Biochemist: A phenylalanine on a strand, amid leucine-rich loops and helices, marks this site on a spore coat protein from an unclassified Bacillus. The binder is a nanobody, and both chains are numbered sequentially.

Target: MVKRGETMDELNNKRNTCFGELLERMKDVKIPCCVYIKKGNLFNFPANHSYYDCVLTPVFKIMRVEKKSGCIELSPLIPIDIEGCPSDLSEHLFSLVETNDRFTFQLDCICGIIGLPPELVNQCLPPIEPKC

Starting nanobody: EVQLVESGGGLVQPGGSLRLSCAASGRTSSTYLMGWYRQAPGKGRELVAGIQTSDDRTGYADSVKGRFTISRDNAKNTLYLQMNSLRPEDTAVYYCAFFKFLRSSGTIEYYIYWGQGTLVTVSS

This is the structural model for those sequences.
């Protein structure tokens, strides 16, 4: 028998396309996100910025979605309070600061997604020099 | 749901003053941050001033520091912006925004509610 299963490749693409289509739409409207990996764990990344060194953050900007290969490129965002100090995702969150860090993540590892308001990204208050 | 209504905009000469008000109604209990934004014609919406509800810490855009003062009256669920020494570049539609934070069952939710806007025109 020489028949190859294109159906199997199509089923894998359809599964990856479910999250891929959601993430592509979130990227297009610039919605920052948190991602949950297997067993419901919130993914955290040690992000760097000129004012912040190795800050664990669970929030990301979607840079690129590669649906056929099943990959996504993310950039971490550092949450800060109104005084410019690193914050957790709490009632003190004021701004999400963009970084230059990039990393690639497999779509198959994502079990869930939370979106945050895009208005939080790069709010210029307080001034760029944090007091912490 | 939160509903926000701005008032106090109008026409004023350079150097003049205005006080904007933002009356909030509905479920405001989870509001942790309040802010004033503005949008000039042909430009994006920018944050002007913010106030944190837990301790009343404030922040201001550099362009308005020393001229504008954000304040609130928690009993009336009202946010204010006192604008002094107004300049033509302050001409914009001003919006208030309330930020809510909700935590439940291992998830988090952030919401931003907007008013309809009030026009401020500064011209001679």

Structural biologist: That is the target's F94, against which the binder's L33 and L47 rest. Every structure and outcome here comes from a prediction model, and no binding has been measured.

Biochemist: Our edits are all in the binder. What about G to N at position 50, in CDR2?

Structural biologist: G50 grazes the target's I82 and L125. The edit is predicted to destabilize the complex severely, leaving no reliable pose. There is probably little room for a polar side chain beside those greasy residues.

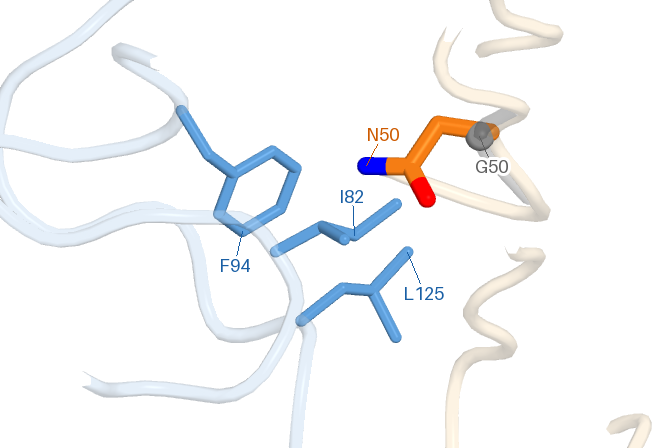
G to N at position 50, overlaid on the earlier pose near target I82, F94 and L125, with the old side chain gray, the new orange and the target blue. Only one of the repeated predictions is pictured each time, with dashes for its possible hydrogen bonds; only those that persist from model to model count as bonds in the text.

Biochemist: Take L to I at position 33, Q to K at 52, Y to I at 110 and I to L at 112.

Structural biologist: On the target, L33 contacts F94, Q52 hydrogen-bonds to H92, and I112 meets P117 and E119. Y110 covers L89, L93, L116 and P117 and bonds to the S90 backbone. Strong destabilization is predicted, with no trustworthy pose to single out a cause.

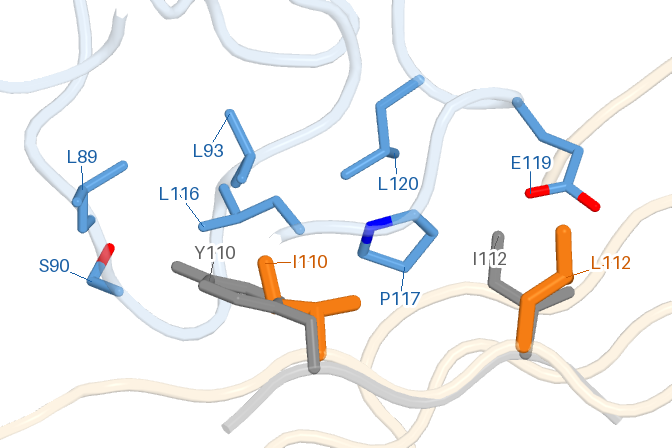
Y to I at position 110 and I to L at 112, overlaid on the earlier pose near target L93, L116 and P117.

Biochemist: And L to R at position 33 alone?

Structural biologist: Replacing that CDR1 contact with the target's F94 is predicted to destabilize the complex greatly. The docking becomes uncertain, plausibly because a charge sits poorly in this hydrophobic spot.

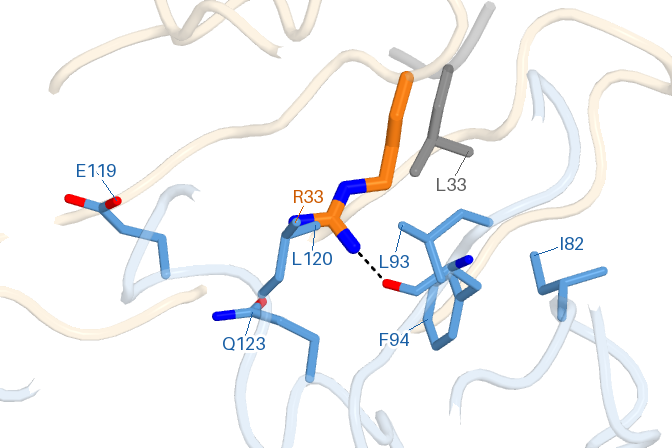
L to R at position 33, near target I82, F94 and L120.

Biochemist: Now Q to H at position 52, R to Y at 57, F to I at 101 and R to V at 103.

Structural biologist: Q52 bonds to the target's H92, R57 forms a salt bridge with its E83, F101 lies along its L89, S90 and E91, and R103 bonds to its L89 backbone. The model predicts a far less stable complex and no dependable pose. Losing the salt bridge may contribute.

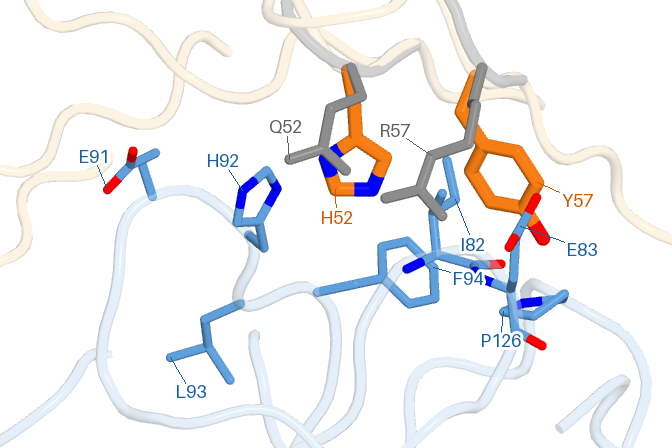
R to Y at position 57 and Q to H at 52, overlaid on the earlier pose near target E83 and H92.

Biochemist: Within CDR3, what of F to L at position 99, G to A at 106, Y to S at 110 and I to V at 112?

Structural biologist: F99 touches the target's L120 and G106 makes a backbone bond to its Y36, while Y110 and I112 share its P117. This variant is predicted to destabilize the complex sharply. No convincing pose emerges; shrinking several side chains may leave the hydrophobic patch uncovered.

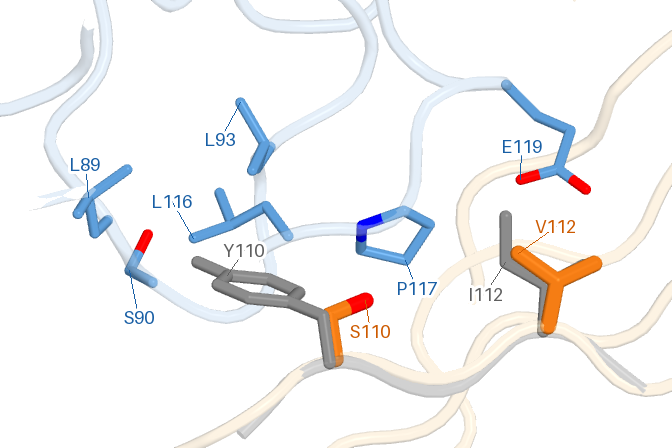
Y to S at position 110 and I to V at 112, overlaid on the earlier pose near target L116, P117 and E119.

Biochemist: Consider L to D at position 102, T to F at 107, I to L at 108 and Y to I at 110.

Structural biologist: L102 has no lasting contact, T107 brushes the target's I114, I108 contacts its L89 and I114, and Y110 spans its leucine patch. Predicted stability is essentially unchanged, so the starting design stays the incumbent, our best so far. Binder F107 now reaches target Y36, L108 keeps L89, and I110 keeps L116 and P117. Tyrosine at 110 is apparently dispensable here, though the other edits may compensate.

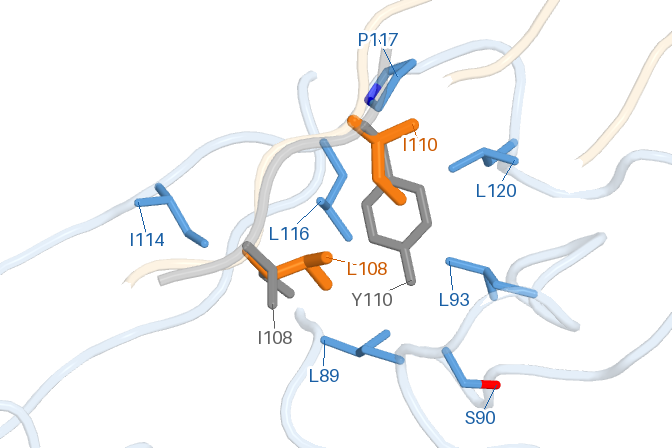
Y to I at position 110 and I to L at 108, near target L89, L116 and P117.

Biochemist: How about L to Y at position 33, Q to S at 52, T to F at 58 and G to Y at 59?

Structural biologist: L33 and Q52 meet the target's F94 and H92. T58 and G59 skim its I82, and G59 also its L125. Heavy destabilization is predicted, without a credible pose. The added rings might crowd one another.

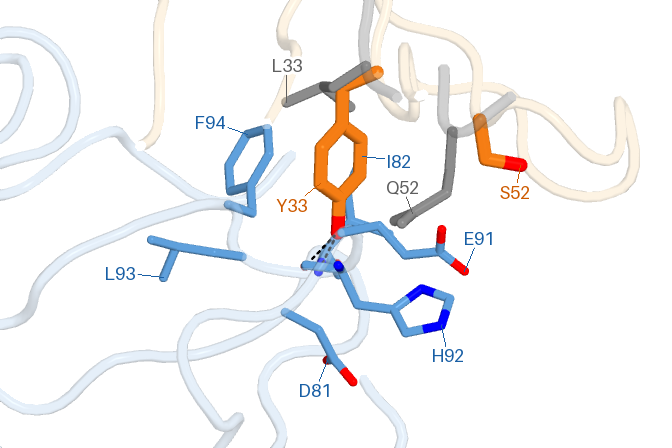
L to Y at position 33 and Q to S at 52, near target I82, H92 and F94.

Biochemist: Then Q to R at position 52, F to Y at 99, S to G at 105 and Y to L at 110?

Structural biologist: S105 has no steady partner; the others engage the target's H92, L120 and leucine patch, respectively. Together the edits are predicted to destabilize the complex badly. With the pose unresolved, contacts cannot say why.

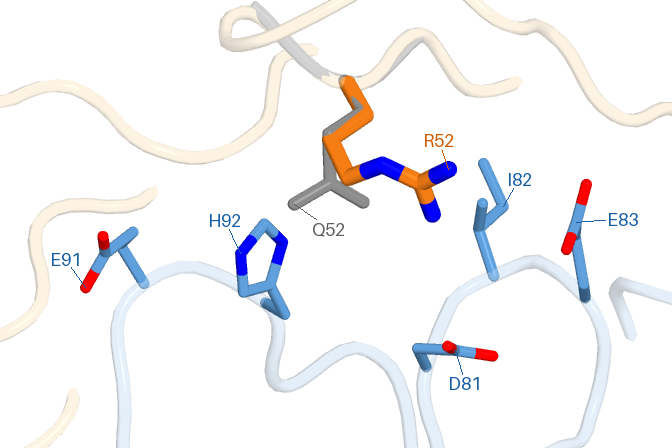
Q to R at position 52, overlaid on the earlier pose near target E83, E91 and H92.

Biochemist: Suppose S to L at position 54, R to Y at 57, F to L at 101 and Y to F at 110.

Structural biologist: S54 just reaches the target's H92, R57 pairs with its E83, and F101 and Y110 both contact its L89 and S90. The complex is predicted to be much less stable, its pose uncertain. Both variants replacing R57 and F101 fare poorly, which suggests those residues matter without isolating either.

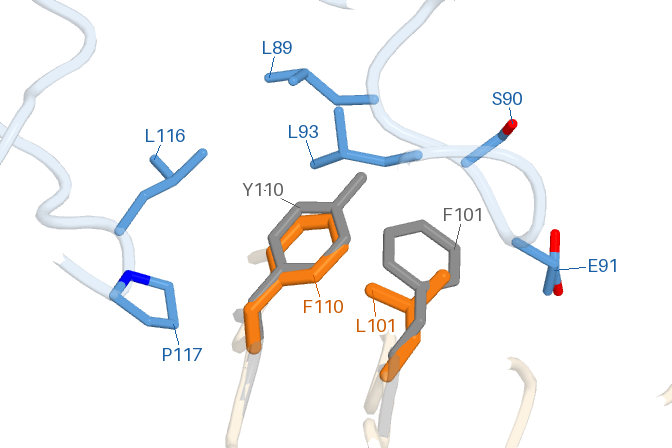
Y to F at position 110 and F to L at 101, near target L89, S90 and L93.

Biochemist: What does Y to N at position 110 do by itself?

Structural biologist: It removes the ring covering the target's L89, L93, L116 and P117. A large destabilization is predicted, and no firm pose remains. Since isoleucine can be tolerated here, the likely problem is a small polar group facing hydrophobic surface.

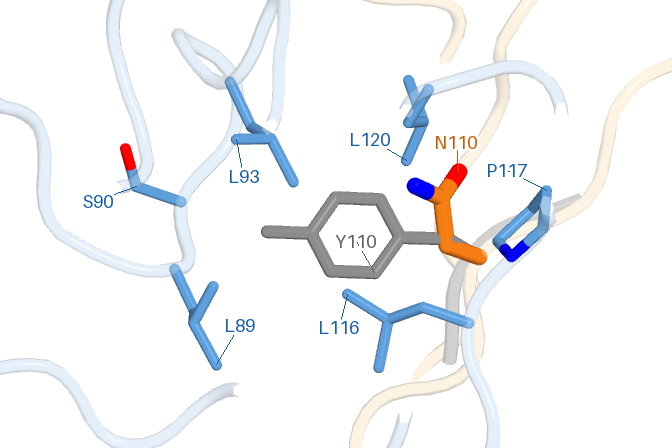
Y to N at position 110, overlaid on the earlier pose near target L89, L93, L116 and P117.

Biochemist: And T to I at position 31, in CDR1?

Structural biologist: T31 makes no consistent target contact. The edit is predicted to stabilize the complex, and this variant becomes the incumbent. I31 has no steady partner either, and binder Y37 loses its hydrogen bond to target Q123, so the contacts do not explain the gain.

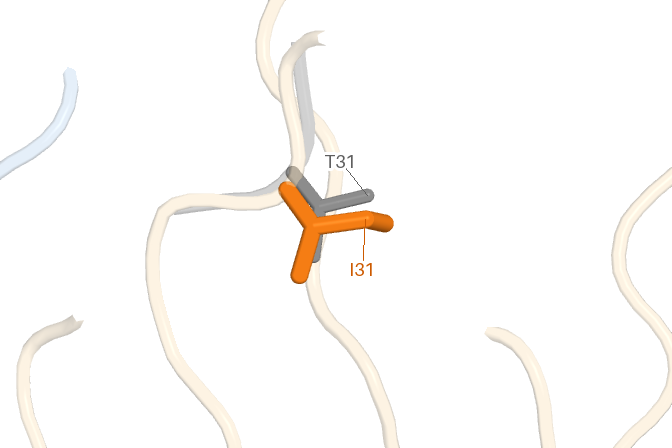
T to I at position 31, with no target residue close enough to draw.

Biochemist: On that incumbent, take Y to F at position 32, Q to F at 52, R to L at 103 and T to A at 107.

Structural biologist: Y32 lies along the target's E91, H92 and L93. Y32, Q52 and R103 bond to the target backbone at L93, E91 and L89, respectively, while T107 is unengaged. The prediction is severe destabilization, with no settled pose. The replacement side chains cannot hydrogen-bond, which may be the reason.

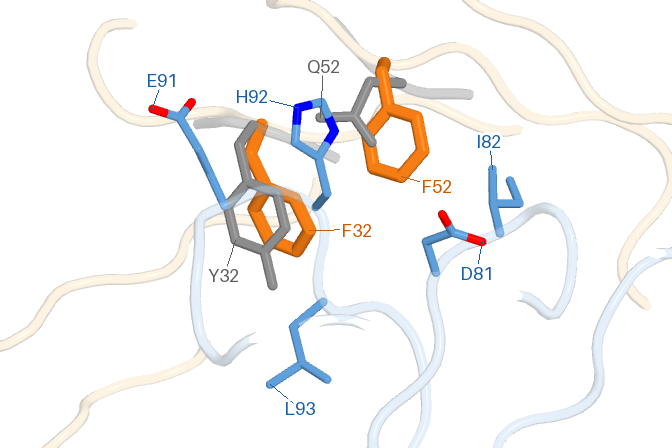
Y to F at position 32 and Q to F at 52, near target E91, H92 and L93.

Biochemist: What about Y to S at position 32, I to Y at 51, T to I at 107 and I to T at 112?

Structural biologist: Y32 holds that same target loop, I51 grazes the target's I82, T107 is free, and I112 meets its P117, E119 and L120. These edits are predicted to destabilize the complex greatly, and the docking is unreliable. Lost packing at binder positions 32 and 112 is one possible cause.

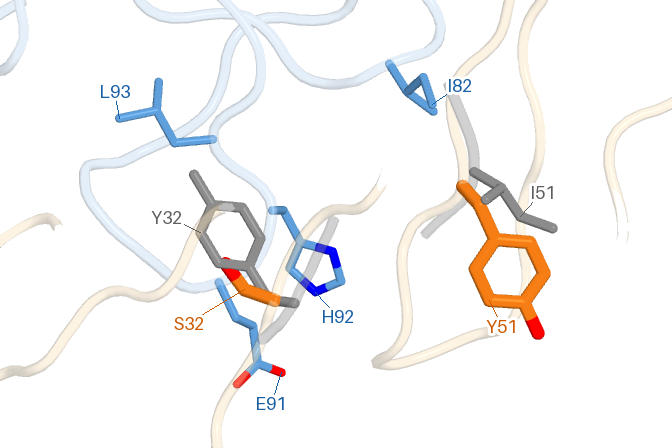
Y to S at position 32 and I to Y at 51, near target I82, E91 and L93.

Biochemist: And L to F at position 33 alone?

Structural biologist: L33 still leans on the target's F94. Predicted stability hardly moves, so the incumbent stands. F33 contacts target I82 as well as F94, and the pose shifts: binder Y37 and L47 engage target Q123, while binder Q52 loses its backbone bond to E91. Gains and losses may cancel.

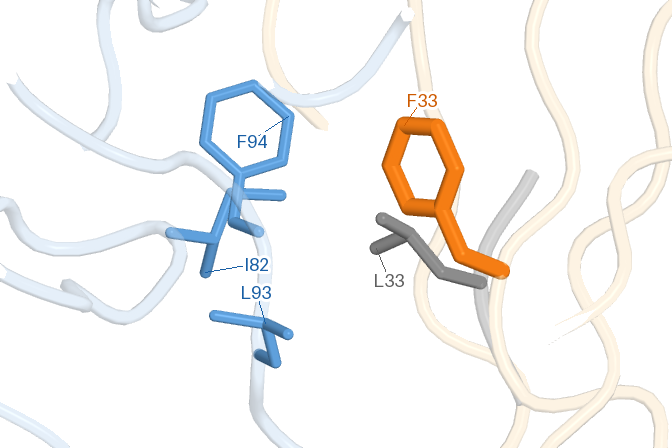
L to F at position 33, near target I82, L93 and F94.

Biochemist: Combine L to F at position 33 with G to M at 59, F to R at 99 and T to I at 107.

Structural biologist: L33 contacts the target's F94, G59 skims its I82, F99 meets its L120, and T107 has no stable partner. The combination is predicted to stabilize the complex and becomes the incumbent. Binder M59 nestles against target I82, F94 and P126, and R99 keeps L120 while bonding to the F94 backbone. Binder I107 brushes target I114, and framework L47 gains P126 and a backbone bond to C124. F33 alone is neutral, so the gain probably needs the other edits, perhaps through fuller engagement around F94.

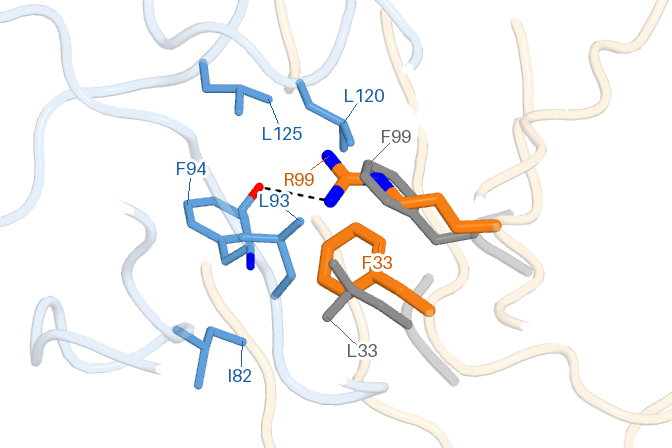
F to R at position 99 and L to F at 33, near target I82, F94 and L120.

Biochemist: From there, Q to T at position 52, T to V at 53, L to D at 102 and Y to F at 110?

Structural biologist: Q52 now only grazes the target's I82 and H92, and T53 and L102 lack steady contacts. Y110 covers the leucine patch and bonds to the target's S90 backbone. Further stabilization is predicted, making this the incumbent. Binder T52 rests on target I82, V53 and D102 stay unengaged, and F110 keeps the tyrosine's packing without its hydrogen bond. That bond seems expendable here, though no single edit can take the credit.

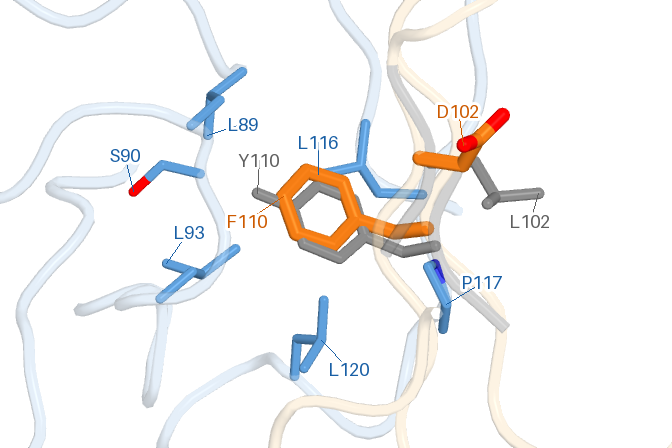
Y to F at position 110 and L to D at 102, near target L89, S90, L93 and L116.

Biochemist: Which design is best overall?

Structural biologist: That last variant, carrying the isoleucine at binder position 31 and both later sets of edits. It is predicted to form a far more stable complex than the start, with a confidently modelled interface.

Final nanobody: EVQLVESGGGLVQPGGSLRLSCAASGRTSSIYFMGWYRQAPGKGRELVAGITVSDDRTMYADSVKGRFTISRDNAKNTLYLQMNSLRPEDTAVYYCAFRKFDRSSGIIEFYIYWGQGTLVTVSS

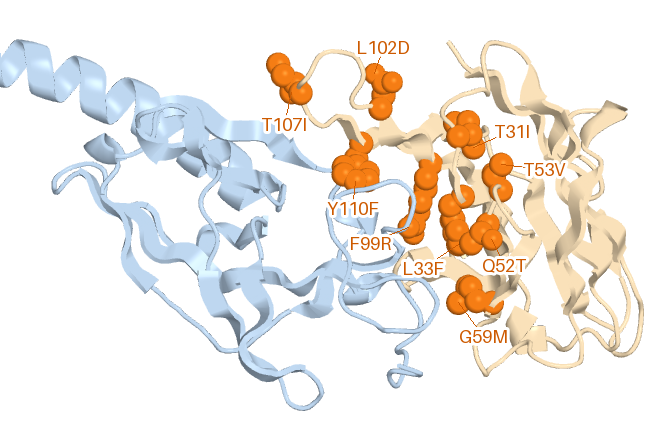
The final complex, with the target pale blue, the binder pale orange and side chains that differ from the start as orange spheres.

Biochemist: So what does this target want?

Structural biologist: The predictions favor hydrophobic cover for two patches. Around the target's I82, F94, L125 and P126, that means leucine or phenylalanine at binder position 33, with L47, T52 and M59. Over its L89, L93, L116, P117 and L120, it means a bulky hydrophobe at 110, flanked by F101, I108 and I112.

The best model also has polar anchors: binder R57 pairs with target E83, and binder Y32 and R99 bond to the target backbone. Support for these is less direct, because they only ever change alongside other edits.

The clearest things to avoid are arginine at binder position 33, asparagine in place of glycine at 50, and asparagine at 110, each predicted on its own to destabilize the complex severely.